Mutational analysis of an antibody Fv directed at a halobacterial output domain

The target is a halobacterial output domain-containing protein, represented by the sequence: MYMASSELSTSDLLDQQLTVRRVDSVDPTATVRHVDQLEPAALEEFYELCEDGGSIPVTDAELEVGEVIVFTDYFVVDGV

The starting binder is an antibody Fv: VH: EVQLVESGGGLVKPGGSLKLSCAASGFTFDDYFMSWVRQTPEKRLEWVAMISIEGSRSYYPDSVKGRFTISRDNAKNTLYLQMSSLRSEDTAMYYCARFEMYPSLAYWGQGTLVTVSS VL: DIQMTQSPASQSASLGESVTITCLASQTRRTRIAWYQQKPGKSPQLLIYAASKLEDGVPSRFSGSGSGTKFSFKISSLQAEDFVSYYCQQHRILSQTFGGGTKLEIK

Co-folded model of the target and the binder:
């Protein structure tokens, strides 16, 4: 096994960015958290993602791809 | 029009307690985190508390942690600051402010004065 | 805690001149800077958010710039009403620290 399977997992995540998008409905299998439930680091990430063009590296993130944050609307965390 | 109106300030002796209120109107109150900021006689601005939308989380600097409690009543569109164990350095004008999604404080009240003196 | 060092504490200038005020943040990650004006007897008024974005209704002679630890606020072509106080603020959730302020005085 290359160190690459561990490095690849880590390296692939280092290249990925998180974003958010507003949605009207929630996938019933999604993890859902209200914005009040976010720890300070995750909350700062969420506000950063909500800025125009906001993204953060997945490896820096407390938020997870596929989860939904309930705020003024539903916001889905995407990997891109 | 967004309005924030503070009340409850006054003269209090060291070690005393005081509860401030901030009446909000002109916006959906429970869409916003809310903050208290004070301005000392030396004109320094100091953040003193922030509260999450449902009130489940509160945040404080070390200078007031354990002595001040921020709370909100979303049914009454009102923000509160309970201050206890007051010290002379807590003398300030206390403002409530709306915390914006682009982090900043775009809307402030006119303030309520707290004087802590023997 | 994050520290914000604002300089100068006071500055004299003439009408029509330009001035620059600086703030230094003690940390670089996710620092978001706002700039406020405060007229005597009034609460602070937001001018700049996200380091460089002008709040609606704010004249274009006001500008902000910077990244990392150093942030600048500039007023071009000073008007009489600009000779008041200015504050920077970083606005992280756990640390919403203000700079010490700058009083701008007319020569």
């Amino acid at each position: 096994m290359y160190m690459a399977s561990s490095e690849l997992s880590t390296s692939d995540l280092l290249d990925q960015q998180l974003t958010v998008r507003r949605v009207d409905s929630v996938d019933p299998t999604a993890t859902v958290r209200h914005v009040d439930q976010l720890e300070p680091a995750a909350l700062e990430e969420f506000y950063e993602l909500c800025e125009d063009g906001g993204s953060i590296p997945v490896t820096d993130a407390e938020l997870e791809v596929g989860e939904v944050i309930v705020f003024t609307d539903y916001f889905v965390v995407d990997g891109v | 029009e967004v309005q924030l109106v503070e009340s409850g300030g006054g003269l209090v002796k060291p070690g005393g307690s005081l509860k401030l209120s901030c009446a909000a109107s002109g916006f959906t109150f429970d869409d916003y985190f809310m903050s208290w900021v004070r301005q000392t006689p030396e004109k320094r601005l100091e953040w003193v508390a922030m509260i999450s939308i449902e009130g489940s989380r509160s945040y404080y600097p070390d200078s007031v942690k354990g002595r001040f409690t921020i709370s909100r009543d979303n049914a009454k569109n009102t923000l509160y600051l309970q201050m206890s164990s007051l010290r002379s350095e807590d003398t300030a004008m206390y403002y409530c402010a709306r915390f914006e999604m682009y982090p900043s404080l775009a809307y402030w009240g006119q303030g309520t004065l707290v004087t802590v003196s023997s | 805690d994050i520290q914000m060092t604002q300089s100068p504490a006071s500055q004299s200038a003439s009408l029509g001149e330009s001035v620059t005020i600086t703030c230094l943040a003690s940390q670089t990650r996710r620092t978001r800077i706002a700039w406020y004006q405060q007229k005597p007897g009034k609460s602070p008024q937001l001018l700049i958010y996200a380091a460089s974005k002008l709040e609606d209704g704010v004249p274009s002679r006001f500008s902000g710039s910077g990244s990392g630890t150093k942030f600048s606020f500039k007023i071009s072509s000073l008007q009489a009403e600009d000779f008041v106080s200015y504050y920077c603020q970083q606005h992280r959730i756990l640390s919403q620290t203000f700079g010490g302020g700058t009083k701008l005085e007319i020569k």

The site includes the target's helical residues V35, D36, P40, L43, E44, F46, Y47 and C50, the strand residue H34, and the loop residues L38, E51 to G54, F71 and T72. It thus mixes hydrophobic side chains with acidic ones. Binder residues carry the prefix H: (heavy chain) or L: (light chain) and are numbered sequentially along each chain; target residues have no prefix.

Nothing here is measured experimentally: structures and binding effects alike are computational predictions. Each variant is built from and compared with the best design so far, called the working design. At first this is the starting Fv, which cannot be placed on the target with confidence.

(1) Our calculations indicate that H:I53→R in CDR-H2, together with H:M101→V in CDR-H3, disfavors complex formation. One mutation adds a positive charge and the other shortens a hydrophobic side chain. Neither the variant nor its parent has a reliable pose, so no contact can be blamed.

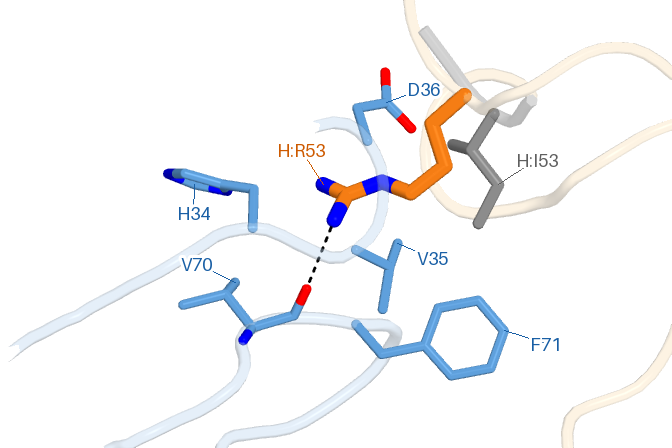
H:I53→R, with the old side chain in gray, the new one in orange, and target residues including H34, D36 and F71 in blue. Each close-up shows one of several predicted models, with close polar atoms joined by dashes; the text follows the consensus of the predictions, so the two can differ.

(2) With L:R30→N in CDR-L1 and L:R92→K and L:I93→W in CDR-L3, the predicted affinity falls. The variant removes one positive charge, conserves another and adds a bulky indole. Its position on the target is uncertain, and the three effects cannot be separated.

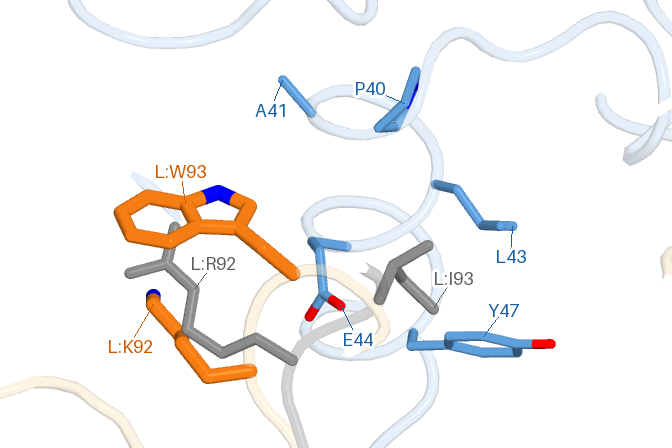
L:I93→W and L:R92→K beside target P40, L43, E44 and Y47.

(3) The combination of H:F33→W in CDR-H1 with H:G55→Y and H:R57→I in CDR-H2 is expected to weaken the complex. Larger rings and the loss of a flexible glycine could constrain these loops, but there is no dependable pose against which to check this.

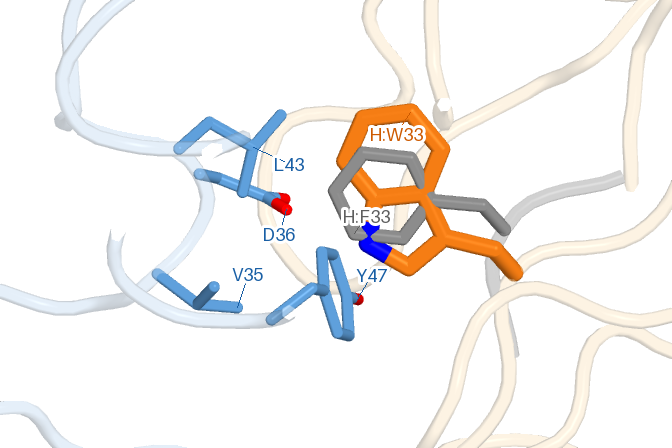
H:F33→W with target V35, D36, L43 and Y47.

(4) Following H:Y102→D in CDR-H3 and L:L94→R in CDR-L3, computed affinity decreases relative to the working design. Both mutations introduce charges, which are costly to bury without a partner. Whether that applies here is unknown, because the binding mode remains unresolved.

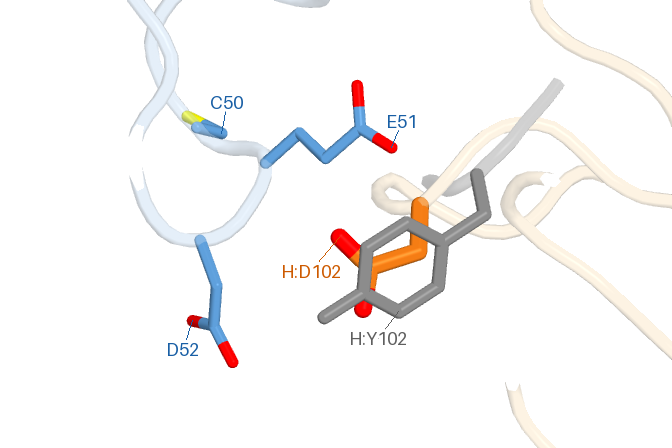
H:Y102→D near target C50, E51 and D52.

(5) For H:I53→Y, H:R57→S and L:R30→K together, the prediction is poorer binding. CDR-H2 acquires a ring and loses a charge, while CDR-L1 exchanges one basic residue for another. No trustworthy contacts are available to explain the result.

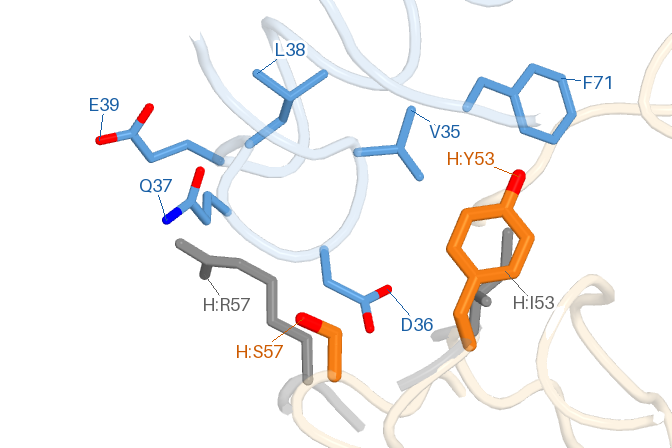
H:I53→Y and H:R57→S with target V35 to E39 and F71.

(6) The calculations indicate that L:R32→Y, L:I93→R and L:L94→I jointly disfavor association. In effect, an arginine moves from CDR-L1 to CDR-L3. The Fv still lacks a well-defined position, and the starting sequence remains the working design.

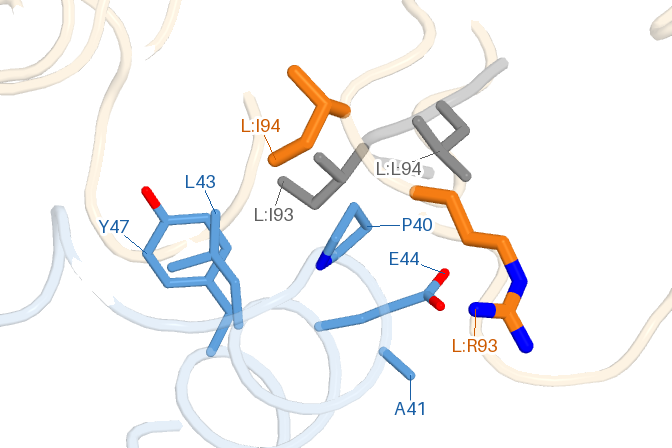
L:I93→R and L:L94→I beside target P40, L43, E44 and Y47.

(7) With H:E54→L introduced into CDR-H2, the predicted affinity rises. A confident pose now emerges, in which H:L54 rests against H34 and D36 and its backbone hydrogen-bonds to D36. A plausible reading is that glutamate repels the D36 carboxylate, whereas a neutral leucine lets the loop approach. This variant becomes the working design.

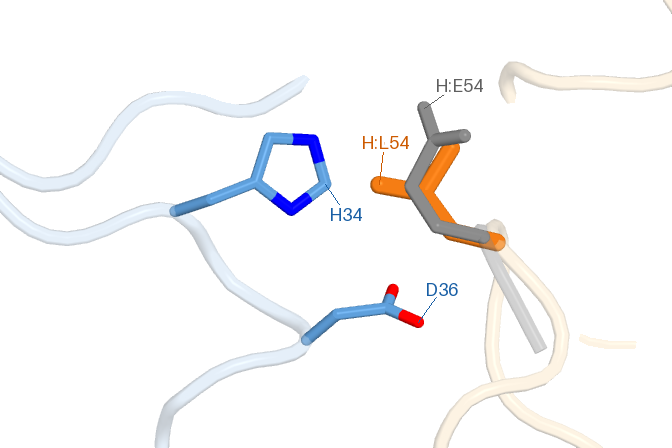
H:E54→L with target H34 and D36.

(8) Pairing H:F33→W with H:L54→D is expected to weaken the complex greatly. In the working design, H:F33 lies against V35, L43 and Y47, and H:L54 against H34 and D36; the variant can no longer be placed reliably. Tryptophan may crowd the first patch and aspartate may repel D36, but this variant alone cannot distinguish the two.

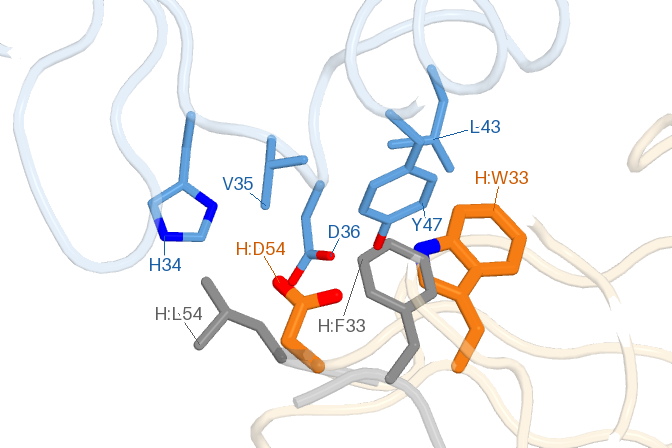
H:F33→W and H:L54→D among target H34, V35, D36, L43 and Y47.

(9) After H:I53→Y, H:L54→Q and H:S56→V, modelled affinity decreases sharply, and the pose becomes uncertain. All three original residues hydrogen-bond to D36, and H:I53 also contacts F71. Valine lacks the serine hydroxyl, while tyrosine and glutamine change the loop's bulk and polarity. Together they probably disrupt its fit around D36.

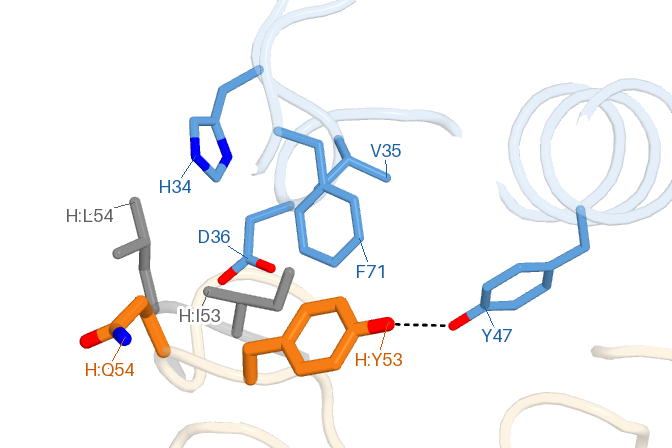
H:I53→Y and H:L54→Q with target H34, V35, D36, Y47 and F71.

(10) For H:S52→L in CDR-H2, the net prediction is that binding is essentially unaffected. The serine hydrogen bond to D36 gives way to leucine packing against D36 and L43, apparently an even exchange. The working design keeps its serine.

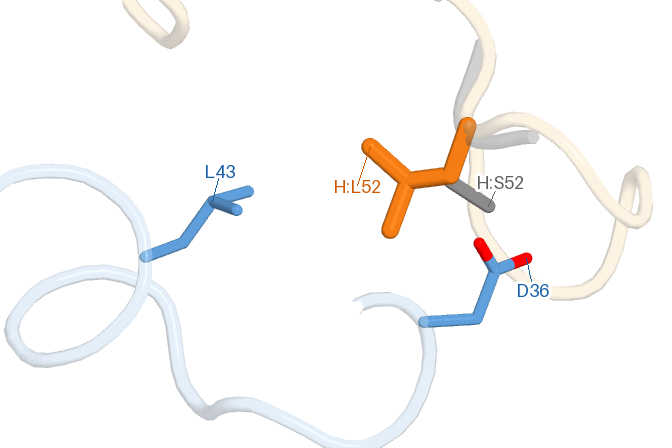
H:S52→L beside target D36 and L43.

(11) Our calculations indicate that H:L54→D alone strongly disfavors complex formation. The defined pose disappears, and with it the leucine's contacts with H34 and D36. This mutation could therefore account for variant 8 without any contribution from the tryptophan. Both glutamate and aspartate fare worse than leucine here, consistent with repulsion from D36, although lost hydrophobic packing may also matter.

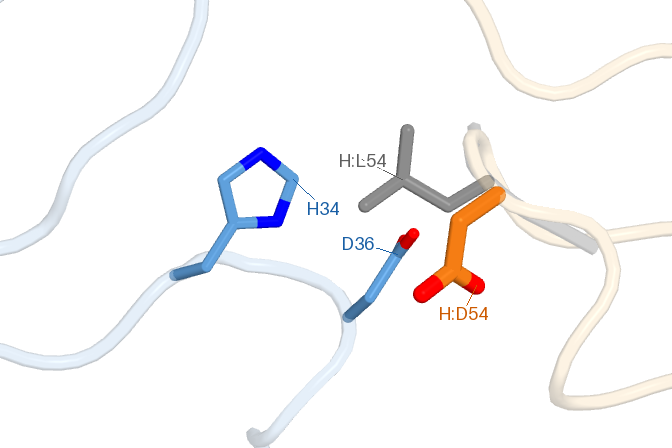
H:L54→D with target H34 and D36.

(12) With H:S52→L, H:M101→F and L:L94→T introduced, computed affinity rises. Methionine at H:101 touches only F71, whereas phenylalanine also reaches C50 and F75. H:L52 again trades a hydrogen bond for packing. L:T94 keeps contact with P40 and gives up packing against L43 and E44, while its backbone and that of L:I93 gain hydrogen bonds to E44. Since H:S52→L is neutral alone, the gain may come from the ring's fit among nonpolar residues, the bonds to E44, or both. All three mutations are carried forward.

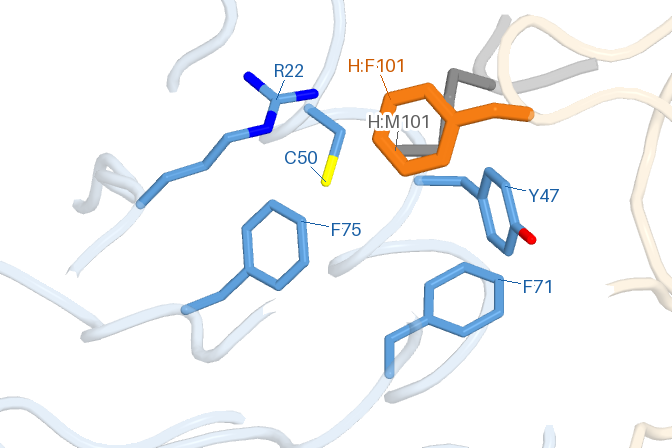
H:M101→F among target R22, Y47, C50, F71 and F75.

(13) The pair H:I53→L and L:I93→V is expected to strengthen the complex. H:L53 retains the contacts with H34, F71 and D36 and adds V35, while the smaller L:V93 preserves those with L43, E44 and Y47. Elsewhere, E51 gains a salt bridge from L:R30 and a hydrogen bond from L:T31, although the H:G55 backbone loses its bond to D36. These conservative mutations may let the Fv settle differently, and both enter the working design.

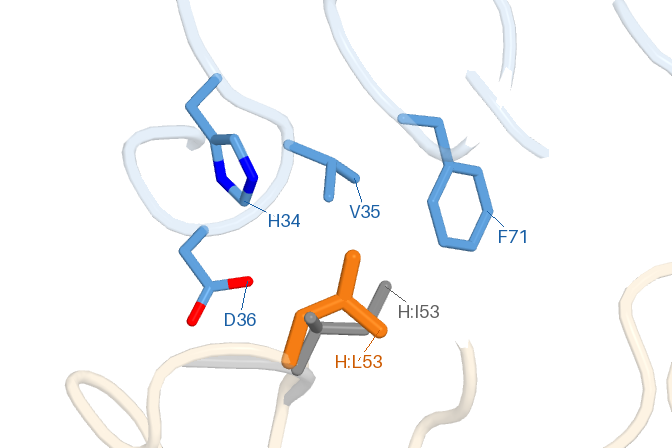
H:I53→L with target H34, V35, D36 and F71.

(14) Following H:E100→D in CDR-H3, predicted affinity decreases steeply. The glutamate has no persistent target contact and the aspartate only grazes Y47, so local contacts do not explain the loss. Elsewhere, H:F101 loses F46 and F75, and the salt bridge between L:R30 and E51 breaks. New packing of H:F33 on L43 and H:Y102 on E51 evidently does not compensate. The glutamate, which is retained, may support the shape of the loop.

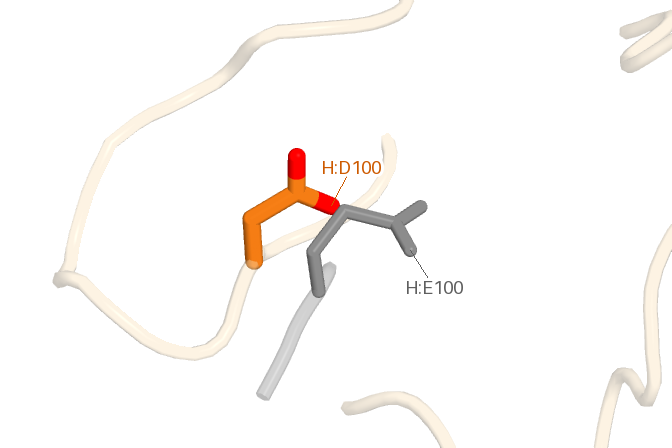
H:E100→D, with no target residue near enough to be drawn.

(15) For H:Y102→K, the prediction is poorer binding. Tyrosine makes only glancing contact with R22 and C50, and lysine finds no lasting partner. H:F33 gains contact with L43, but the salt bridge between L:R30 and E51 is again lost, suggesting a partly indirect cost. The working design is unchanged.

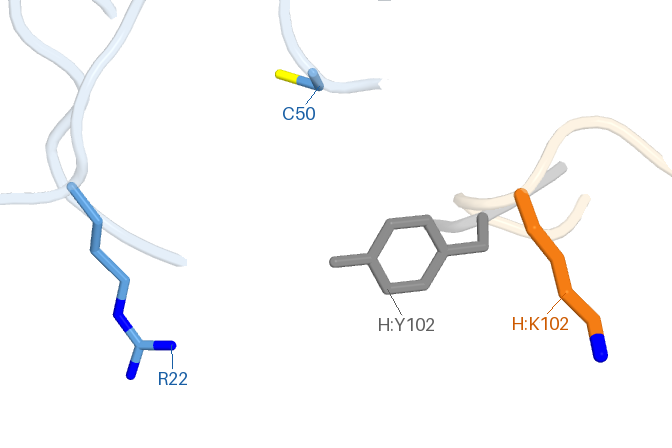
H:Y102→K near target R22 and C50.

(16) The calculations indicate that H:R57→S, H:Y102→K and H:P103→K together favor complex formation. H:S57 keeps a hydrogen bond to the D36 backbone but gives up the arginine's bond to the L38 backbone and its salt bridge with E39. Neither lysine engages the target steadily, and the proline's packing against Y47 is lost. Contacts of H:F33 with Y47, H:F101 with F75 and L:R32 with E44 also go. In return, the backbones of H:G55 and H:F101 hydrogen-bond to D36 and Y47, respectively, and H:Y59 meets L43. These exchanges do not clearly explain the gain; loop relaxation or added positive charge near an acidic target may contribute. Because H:Y102→K is unfavorable alone, the benefit presumably depends on one or both of its companions. All three are kept.

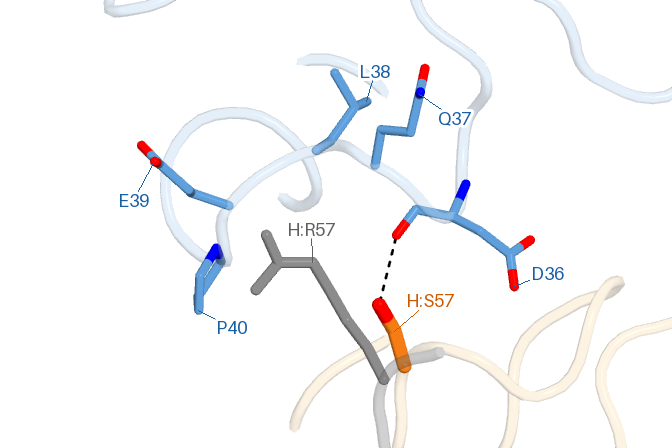
H:R57→S alongside target D36 to P40.

Variant 16 is the best design overall, with a confidently modelled interface and far better predicted binding than the starting Fv. Its sequence is: VH: EVQLVESGGGLVKPGGSLKLSCAASGFTFDDYFMSWVRQTPEKRLEWVAMILLLGSSSYYPDSVKGRFTISRDNAKNTLYLQMSSLRSEDTAMYYCARFEFKKSLAYWGQGTLVTVSS VL: DIQMTQSPASQSASLGESVTITCLASQTRRTRIAWYQQKPGKSPQLLIYAASKLEDGVPSRFSGSGSGTKFSFKISSLQAEDFVSYYCQQHRVTSQTFGGGTKLEIK

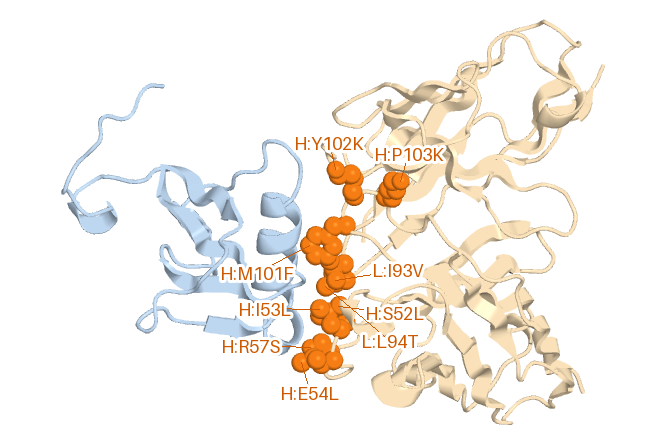
The final complex, with the target in pale blue, the binder in pale orange, and side chains that differ from the start as orange spheres.

The predictions favor, first, a CDR-H2 that surrounds D36 with uncharged residues. Leucines at H:52 to H:54 collectively cover H34, V35, D36, L43 and F71, while the loop backbone and the small residues H:G55, H:S56 and H:S57 supply hydrogen bonds to D36. Leucine at H:54 has the clearest individual support, whereas serine and leucine serve about equally at H:52.

They also favor aromatic residues against the target's hydrophobic surface and polar partners for its remaining carboxylates. H:F101 meets F46, Y47, C50 and F71, supported by H:F33, H:Y59 and H:F99. In the light chain, the compact L:V93 and L:T94 hydrogen-bond to E44, L:T31 and L:R32 engage E51, and the basic L:R30 and L:K53 pair with E51 and D52, respectively. Most of these preferences rest on grouped mutations or on the final modelled structure.

The predictions argue most strongly against an acidic residue at H:54, the combined replacement of H:53, H:54 and H:56 by tyrosine, glutamine and valine, and the shortening of H:E100, even though that glutamate makes no steady contact with the target. Lysine at H:102 is disfavored by itself and is supported only in combination with serine at H:57 and lysine at H:103.